# A minibinder for Pseudonocardiaceae cysteine dioxygenase, reviewed mutation by mutation

The target is a cysteine dioxygenase from Pseudonocardiaceae; the sequence may be one domain of the protein. Enzymes of this family oxidize the thiol of cysteine.

Target sequence: MFAVPPNTVAAPPTQDALTHPVRVAMATATDREQWAPLLRYDPDQRWSGLLSRTEHHEVWLLSWLPGQRTRLHDHGGAVGAFTVVNGVLTERVARQDGRGGRIEVVQPLAAGASRVFGPDYVHEVVNEGPDPAVSVHVYRRERREMNEYEFDAVEGLRPTGRRRW

The binder is a 72-residue minibinder.

Starting binder sequence: MESLEELIKRVLREYAERKGVNDKVLSYEIQLNDDKFLVINVKVIKENGDVVRRIFIYNKKHGKPGVLEYKA

The two are predicted to dock like this:
Amino acid sequence: MFAVPPNTVAAPPTQDALTHPVRVAMATATDREQWAPLLRYDPDQRWSGLLSRTEHHEVWLLSWLPGQRTRLHDHGGAVGAFTVVNGVLTERVARQDGRGGRIEVVQPLAAGASRVFGPDYVHEVVNEGPDPAVSVHVYRRERREMNEYEFDAVEGLRPTGRRRW
Amino acid sequence: MESLEELIKRVLREYAERKGVNDKVLSYEIQLNDDKFLVINVKVIKENGDVVRRIFIYNKKHGKPGVLEYKA
């Protein structure tokens, strides 16, 4: 299922730098010959593989055995997207308001579903289902560090670390 | 107790029956095999001569594989 925020600006057809990450993710997902031979699974931790890196985008292939997840994180101001290509994922999105925060749960993200995130987006992705899942993730190359967080229903997001991606 | 080879054959047979196809299996690679999952990449030749690969992502507890197909 395809989801694009209402305020997403359609990129002019002038340069690859203006191509929205969700377009890259969907195109990559469709081109199975480029990624499927590289697909692996790691029973000990979430597996990831870099598919391509250009001046403007990084494209990653991820697999998720049941229970595997990211931490709650941002993308250091980078815009990005992911598309599920097999299985089902759940996205948990941390939202802030004037009294603290909340978690919005987005599920099911089945094959074909896409999510787009802007520079201030804080989320985690998890495989809560009984079967393995596979997704393609694309990040614009503006920043390459992410902040990690813990969520508290009263106090909201609390930074817990920083990780390069 | 079903051997790994017997399991692989059964997974492939059940897929062929479900899809109504008679593709010939040329080879396979095991990408994951633990107590919960079997993941195999299988090279097949279809009746029309096309050669493709299928990644079977099989949950051993409920027996419903996900399948990804791409041109070999």

Structures and binding effects alike are computed here, not measured, and either could be wrong.

## The site and the starting interface

The target offers a mixed surface. One helix supplies Arg32, Glu33, Trp35, Ala36 and Pro37. Loops supply Leu39, Arg40, Tyr41, Pro43, Leu65, Pro66, Pro130, Asp131 and Pro132, while Asn86 and Val134 lie in strands. Much of this is nonpolar or aromatic, with a few charges among it.

The binder meets it mainly with four strands. On strand 1, Leu32 touches target Pro43 and Leu65. On strand 2, Phe37 rests against Pro66 and Pro132, and Val39 against Tyr41. On strand 3, Ile55 meets Leu39, Ile57 meets Tyr41 and Pro132, and Asn59 hydrogen-bonds to Asp131 and to the backbone of Pro130. His62, in a loop, also hydrogen-bonds to Asp131. On strand 4, Leu68 sits against Trp35 and Asn86, Tyr70 lies along Arg32, Glu33, Ala36 and Pro37, and Lys71 contacts Glu33 while its backbone hydrogen-bonds to the same residue.

## Gln31→Pro, Leu68→Phe and Tyr70→Phe

This mutant changes one residue on strand 1 and two on strand 4. Together the mutations are predicted to be severely damaging, and the parent remains the starting design. In the parent, Gln31 only grazes target Leu39 and Arg40, whereas Leu68 and Tyr70 cover much of the helix. The model cannot place the mutant reliably, so its new contacts are unknown. Proline is a poor fit for most strands, which may contribute, but the three effects cannot be separated.

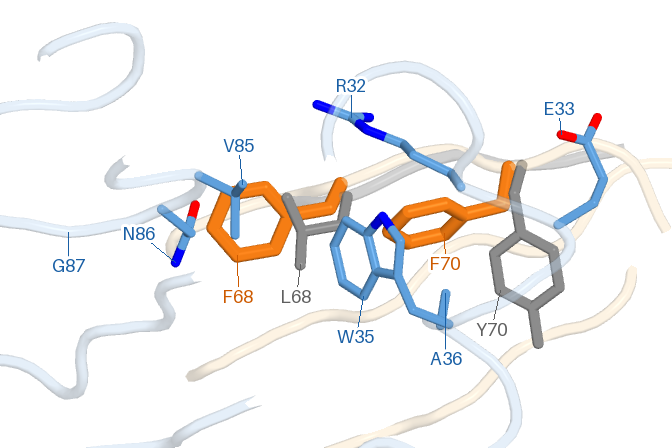
Leu68→Phe and Tyr70→Phe laid onto the parent's pose, old side chains gray and new ones orange, with target residues including Arg32, Trp35 and Asn86 in blue. In every panel, a dashed line is a polar contact in that particular model; the discussion ignores those that don't recur across predictions.

## Phe37→Ala

Here the strand 2 aromatic is cut back to a methyl group. The mutation is predicted to be very damaging, and the parent is unchanged. Phe37 covers target Pro66 and Pro132; with alanine, the model no longer settles on a trustworthy arrangement. As this is a single mutation, the loss belongs to position 37. A likely reason is that alanine is too small to replace the nonpolar surface that phenylalanine offers the prolines.

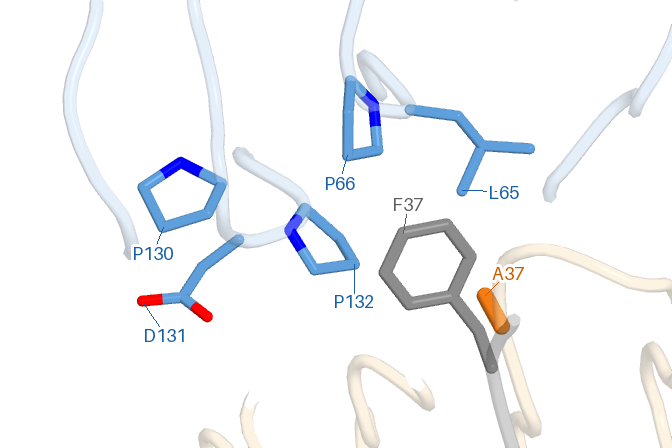
Phe37→Ala near target Leu65, Pro66 and Pro132.

## Leu68→Asn and Tyr70→Phe

Both mutations are on strand 4, facing the target's helix. Computed binding drops sharply, and the parent stays in place. Leu68 normally touches Trp35 and Asn86, and Tyr70 spans Arg32 to Pro37. No dependable pose emerges for the mutant. Asparagine brings a polar group to a spot where leucine meets the Trp35 ring, a plausible source of trouble, though the change at Tyr70 may share the blame.

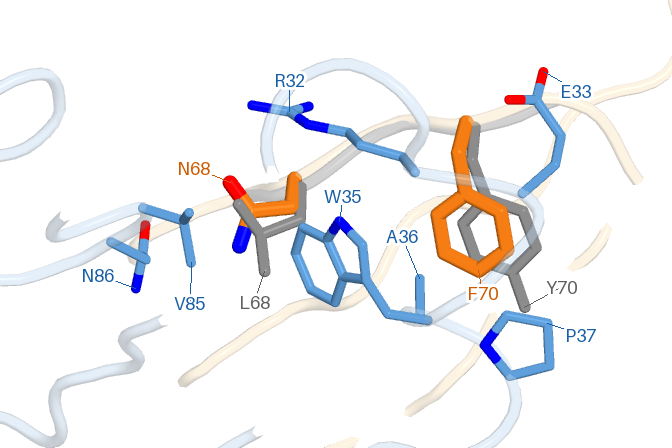
Leu68→Asn and Tyr70→Phe laid onto the parent's pose, near target Arg32, Trp35, Pro37 and Asn86.

## Phe37→Tyr and His62→Leu

One mutation adds a hydroxyl to the strand 2 aromatic; the other makes the loop histidine nonpolar. The pair is predicted to be damaging, though less drastically than the mutants above, and the parent is kept. Phe37 contacts Pro66 and Pro132, and His62 hydrogen-bonds to Asp131. Leucine's side chain cannot form that bond, but the mutant's own contacts are unresolved, so neither mutation can be singled out.

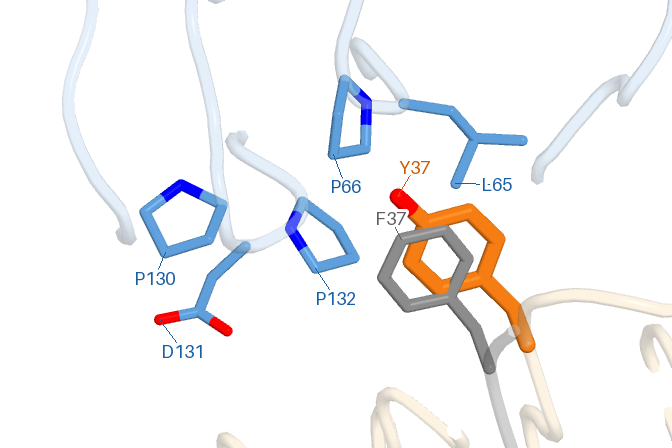
Phe37→Tyr near target Leu65, Pro66, Asp131 and Pro132.

## Leu32→Phe, Leu68→Trp and Glu69→Leu

This mutant enlarges two nonpolar side chains, on strands 1 and 4, and removes the charge at position 69. The modelled interaction becomes much weaker, so the parent does not change. Leu32 touches target Pro43 and Leu65, Leu68 touches Trp35 and Asn86, and Glu69 lies at the edge of Arg32. The replacement contacts cannot be read with confidence. Tryptophan is much bulkier than leucine and may not fit beside Trp35, but the combination leaves this open.

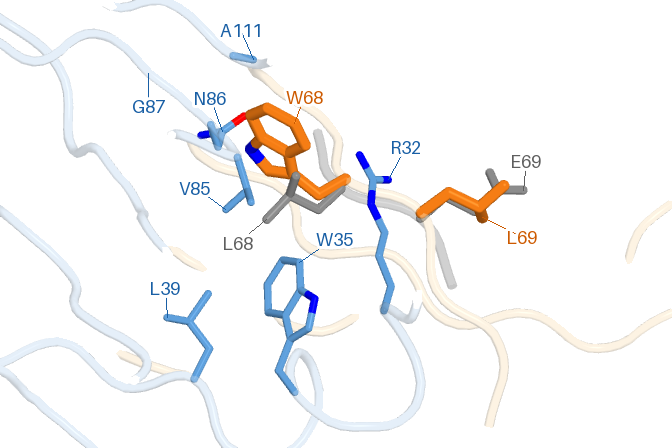
Leu68→Trp and Glu69→Leu laid onto the parent's pose, near target Arg32, Trp35 and Asn86.

## Val39→Tyr and Ile57→Val

These mutations alter two neighbors around target Tyr41: one side chain grows and the other shrinks slightly. A large predicted loss follows, and the parent is retained. Val39 contacts Tyr41, while Ile57 contacts both Tyr41 and Pro132. The model gives no reliable view of the new arrangement. Crowding from the much larger tyrosine is one possibility, but this pair alone cannot assign the loss.

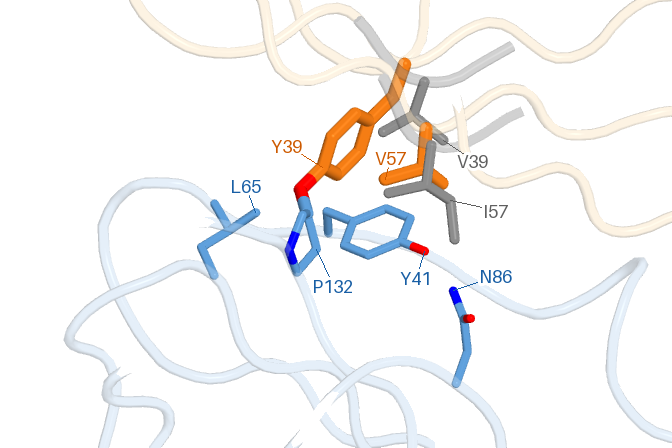
Val39→Tyr and Ile57→Val near target Tyr41, Leu65 and Pro132.

## Phe37→Tyr, Val39→Ala and His62→Tyr

Two strand 2 residues and the loop histidine change together. The combination is predicted to be advantageous, and this mutant becomes the new parent. Tyr37 now contacts Leu65 instead of the two prolines, Ala39 only brushes Tyr41, and Tyr62 has no lasting target contact. Two hydrogen bonds go: His62 to Asp131, and Asn59 to the backbone of Pro130. In return, Gln31 contacts Arg40 and Ile57 gains Leu65. Smaller Ala39 may let the surface settle differently, but the contacts do not show which mutation brings the gain.

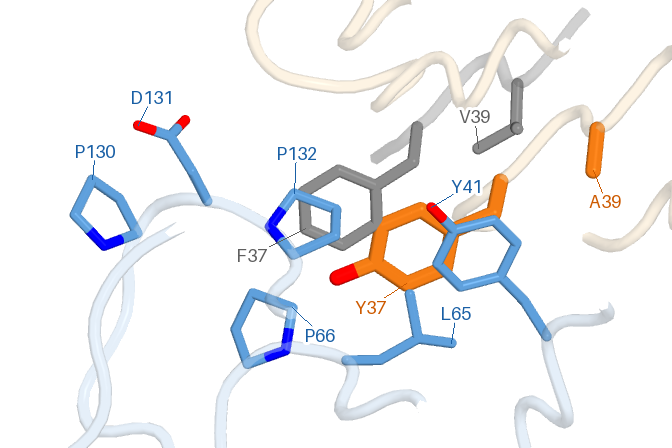
Phe37→Tyr and Val39→Ala near target Tyr41, Leu65, Pro66 and Pro132.

## Glu69→Arg

This strand 4 mutation reverses a charge. It is predicted to be highly damaging, and the parent stands. Glu69 makes only slight contact with target Arg32, and the model offers no secure pose for the arginine version. The probable problem is electrostatic: a positive side chain now faces another positive one. Since nothing else changes, the loss can be pinned to this position despite its modest contact.

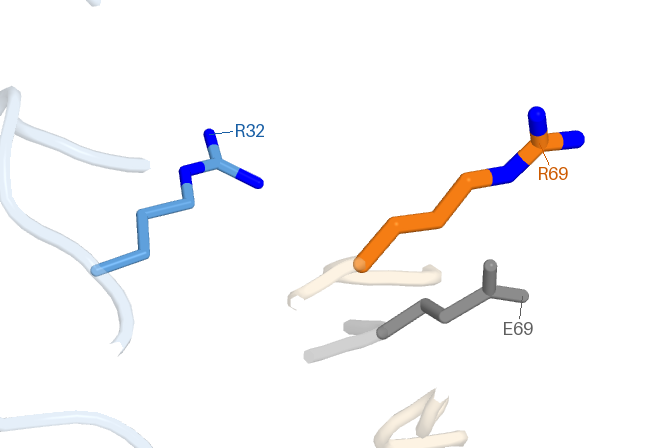
Glu69→Arg near target Arg32.

## Leu68→Glu

A nonpolar strand 4 residue becomes negatively charged. Computed binding goes down steeply, and the parent is not replaced. Leu68 rests on target Trp35 and Asn86, but where glutamate would sit is unclear. A charge is costly to bury against a largely nonpolar neighbor such as Trp35, which probably explains the result. This single mutation shows directly that position 68 is sensitive.

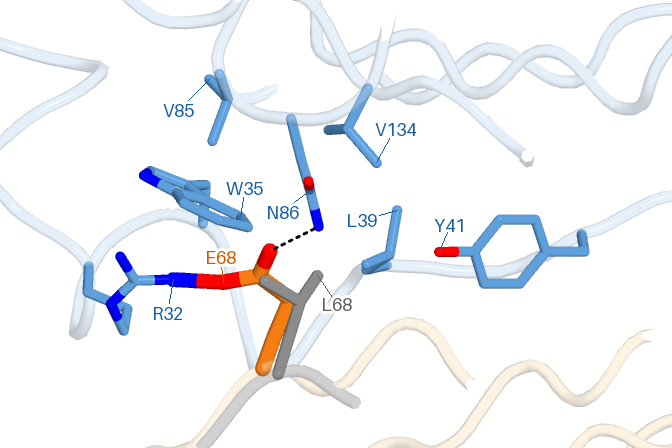
Leu68→Glu near target Trp35, Leu39, Asn86 and Val134.

## Lys71→Arg

Near the end of strand 4, one positive side chain replaces another. The mutation is predicted to be neutral, and the parent carries on without it. Lys71 contacts target Glu33 and hydrogen-bonds to it through its backbone. Arginine keeps both interactions and adds a salt bridge to Glu33. That extra bridge brings no predicted benefit, perhaps because the backbone bond and side-chain contact are already in place.

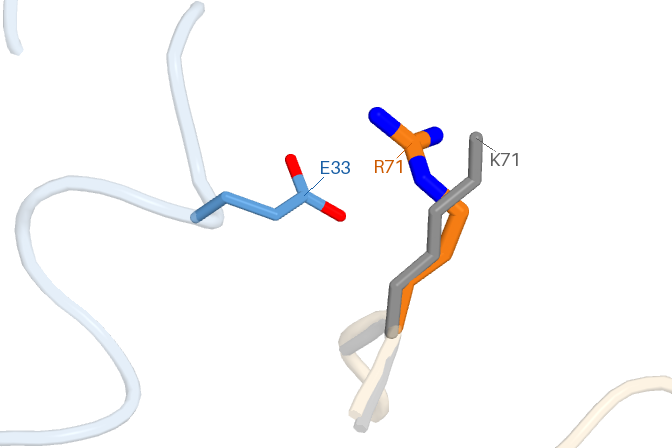
Lys71→Arg beside target Glu33.

## Ile57→Trp and Leu68→Phe

This mutant puts larger aromatics on strands 3 and 4. The pair is predicted to be strongly damaging, and the parent is left as it is. Ile57 contacts target Tyr41, Leu65 and Pro132, and Leu68 contacts Trp35 and Asn86. Neither new side chain has a position the model supports. Excess bulk is a reasonable suspicion, but the two sites change together and cannot be judged apart.

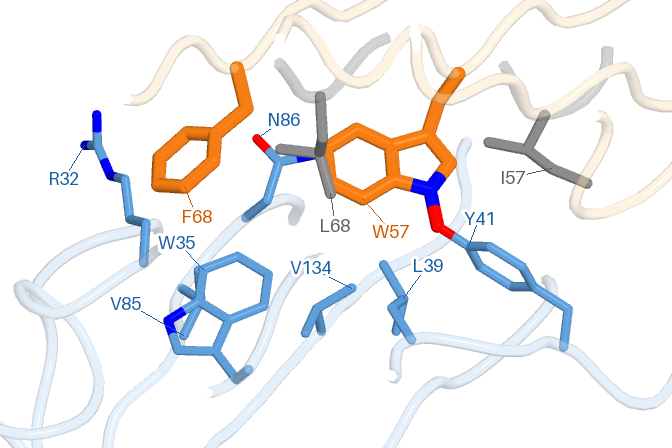
Ile57→Trp and Leu68→Phe near target Trp35, Tyr41, Leu65 and Asn86.

## Tyr37→Trp, Ile57→Leu and Glu69→Pro

One mutation falls on each of strands 2, 3 and 4. Together they produce a large predicted loss, and the parent holds. Tyr37 contacts target Leu65; Ile57 contacts Tyr41, Leu65 and Pro132; Glu69 just reaches Arg32. The mutant's interface is not confidently modelled. Proline's inability to donate a backbone hydrogen bond could disturb strand 4, but the other two mutations may matter as much.

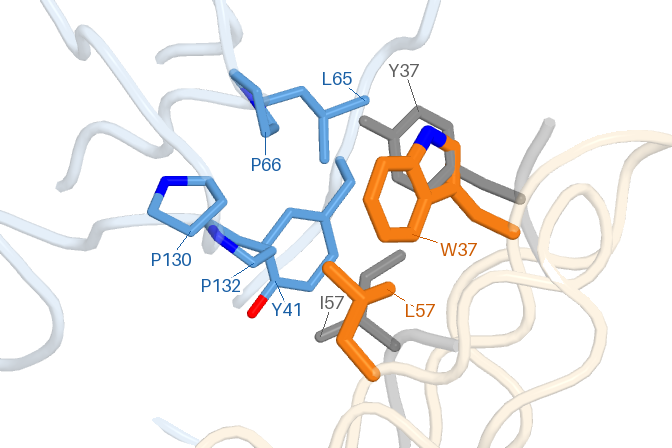
Tyr37→Trp and Ile57→Leu near target Tyr41, Leu65, Pro66 and Pro132.

## Gly66→Asn

A strand 4 glycine gains a polar side chain. The mutation is predicted to be highly advantageous, and the mutant becomes the new parent. Gly66 has no steady contact with the target. Asn66 hydrogen-bonds to target Asn86 and also touches Pro132. The likely reason is simple: a side chain now fills a place where there was none, and its amide can satisfy a polar partner. The gain is attributable to this mutation alone.

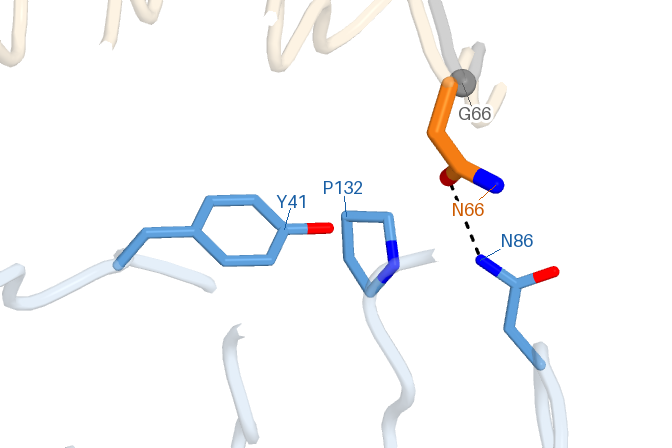
Gly66→Asn near target Tyr41, Asn86 and Pro132.

## Ile57→Val and Lys64→Tyr

Strand 3 loses a little bulk while strand 4 exchanges a lysine for an aromatic. Computed binding goes up, and this mutant takes over as the parent. Val57 keeps target Tyr41 and Pro132 but gives up Leu65. Lys64 has no stable contact, whereas Tyr64 hydrogen-bonds to Asp131. Tyr37 also picks up Pro66. The new bond to Asp131 is a plausible contributor, though the pair does not isolate it.

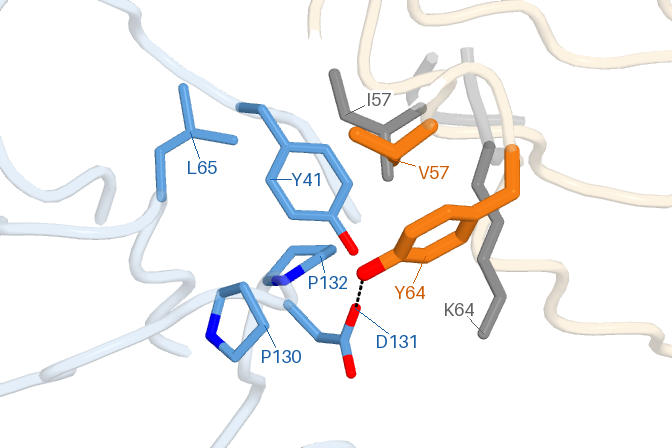
Ile57→Val and Lys64→Tyr near target Tyr41, Leu65, Asp131 and Pro132.

## Gln31→Tyr

This mutation places an aromatic at the edge of strand 1. It is predicted to be damaging, and the parent remains in use. Gln31 contacts target Arg40; Tyr31 keeps that contact and adds a hydrogen bond to the same residue. Elsewhere, however, the backbone hydrogen bond from Lys71 to Glu33 disappears. That loss may outweigh the local gain, a reminder that a better-looking contact can come at a distant cost.

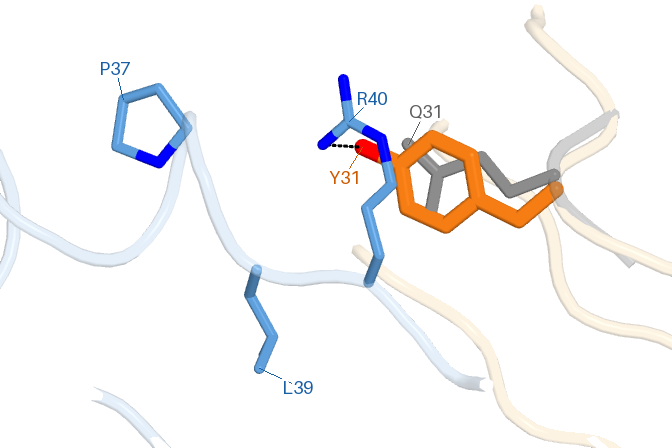
Gln31→Tyr near target Pro37, Leu39 and Arg40.

## Lys71→Met

The strand 4 lysine gives way to an uncharged side chain of similar length. The mutation is predicted to be tolerated, with essentially no change, and the parent keeps its lysine. Met71 still contacts target Glu33, and the backbone hydrogen bond survives. This suggests that the positive charge contributes little here, consistent with the neutral arginine mutant.

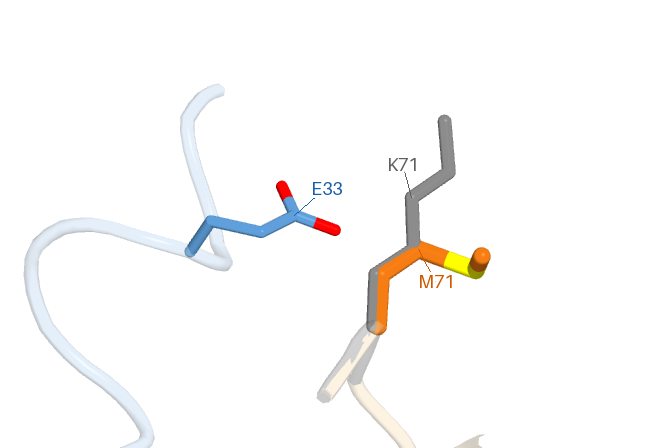
Lys71→Met beside target Glu33.

## Leu32→Met

On strand 1, one nonpolar side chain replaces another. The predicted effect is negligible, and the parent is not updated. Leu32 contacts target Pro43; Met32 touches Tyr41, Pro43 and Leu65. The additional contacts bring no computed improvement, and the model does not show why. The two side chains are similar in size and polarity, so a small effect is unsurprising.

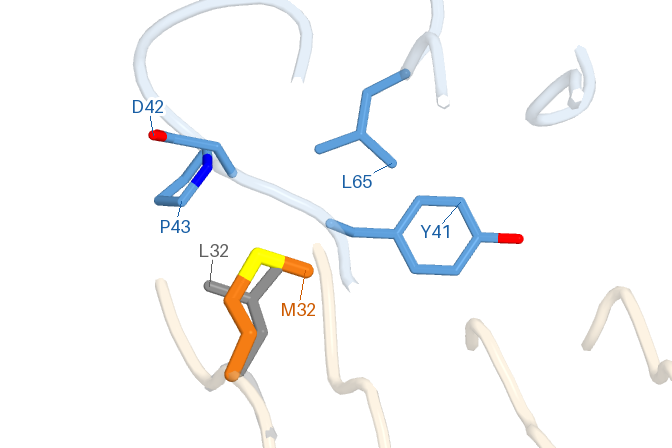
Leu32→Met near target Tyr41, Pro43 and Leu65.

## The final design

The best design overall is the parent formed by Ile57→Val and Lys64→Tyr, which also carries Phe37→Tyr, Val39→Ala, His62→Tyr and Gly66→Asn. It shows a large predicted gain over the start, with a confidently modelled interface. In it, Tyr62 contacts target Pro130, and the backbone of Glu69 hydrogen-bonds to Arg32.

Final binder sequence: MESLEELIKRVLREYAERKGVNDKVLSYEIQLNDDKYLAINVKVIKENGDVVRRIFVYNKKYGYPNVLEYKA

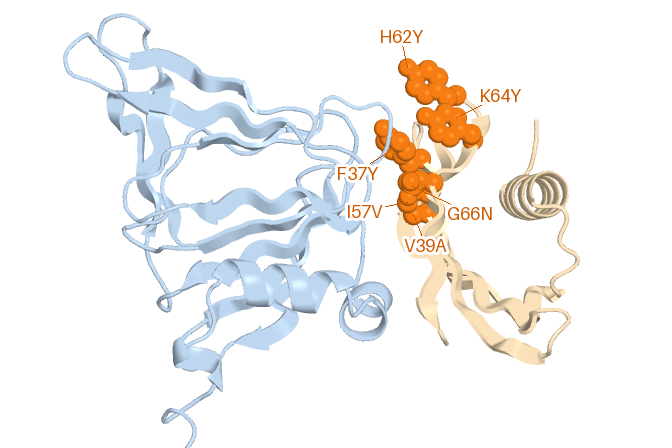
The final complex, with the target pale blue, the binder pale orange, and the side chains that differ from the start as orange spheres.

## What this target wants from a binder

The predictions favor keeping leucine at 68, against target Trp35 and Asn86. Glutamate alone is very damaging there, and every mutant carrying phenylalanine, asparagine or tryptophan also fares badly, though always alongside other mutations. Tyr70 covers the same helix and is worth keeping, but its own importance is untested.

Position 37 needs substantial side-chain bulk: alanine fails badly on its own. Tyrosine works in one combination and not in another, so its value depends on context. At 57, valine likewise appears in both a losing and a winning pair; it is compatible with good predicted binding, but not proven better than isoleucine.

The clearest polar lesson is asparagine at 66, which reaches Asn86. Tyrosine at 64, near Asp131, is promising but was never tested alone. At 69, avoid a positive charge facing Arg32. Position 71 is forgiving as long as its backbone bond to Glu33 persists, and position 32 accepts either leucine or methionine. At 31, the predictions favor glutamine over tyrosine, even though tyrosine makes the richer local contact.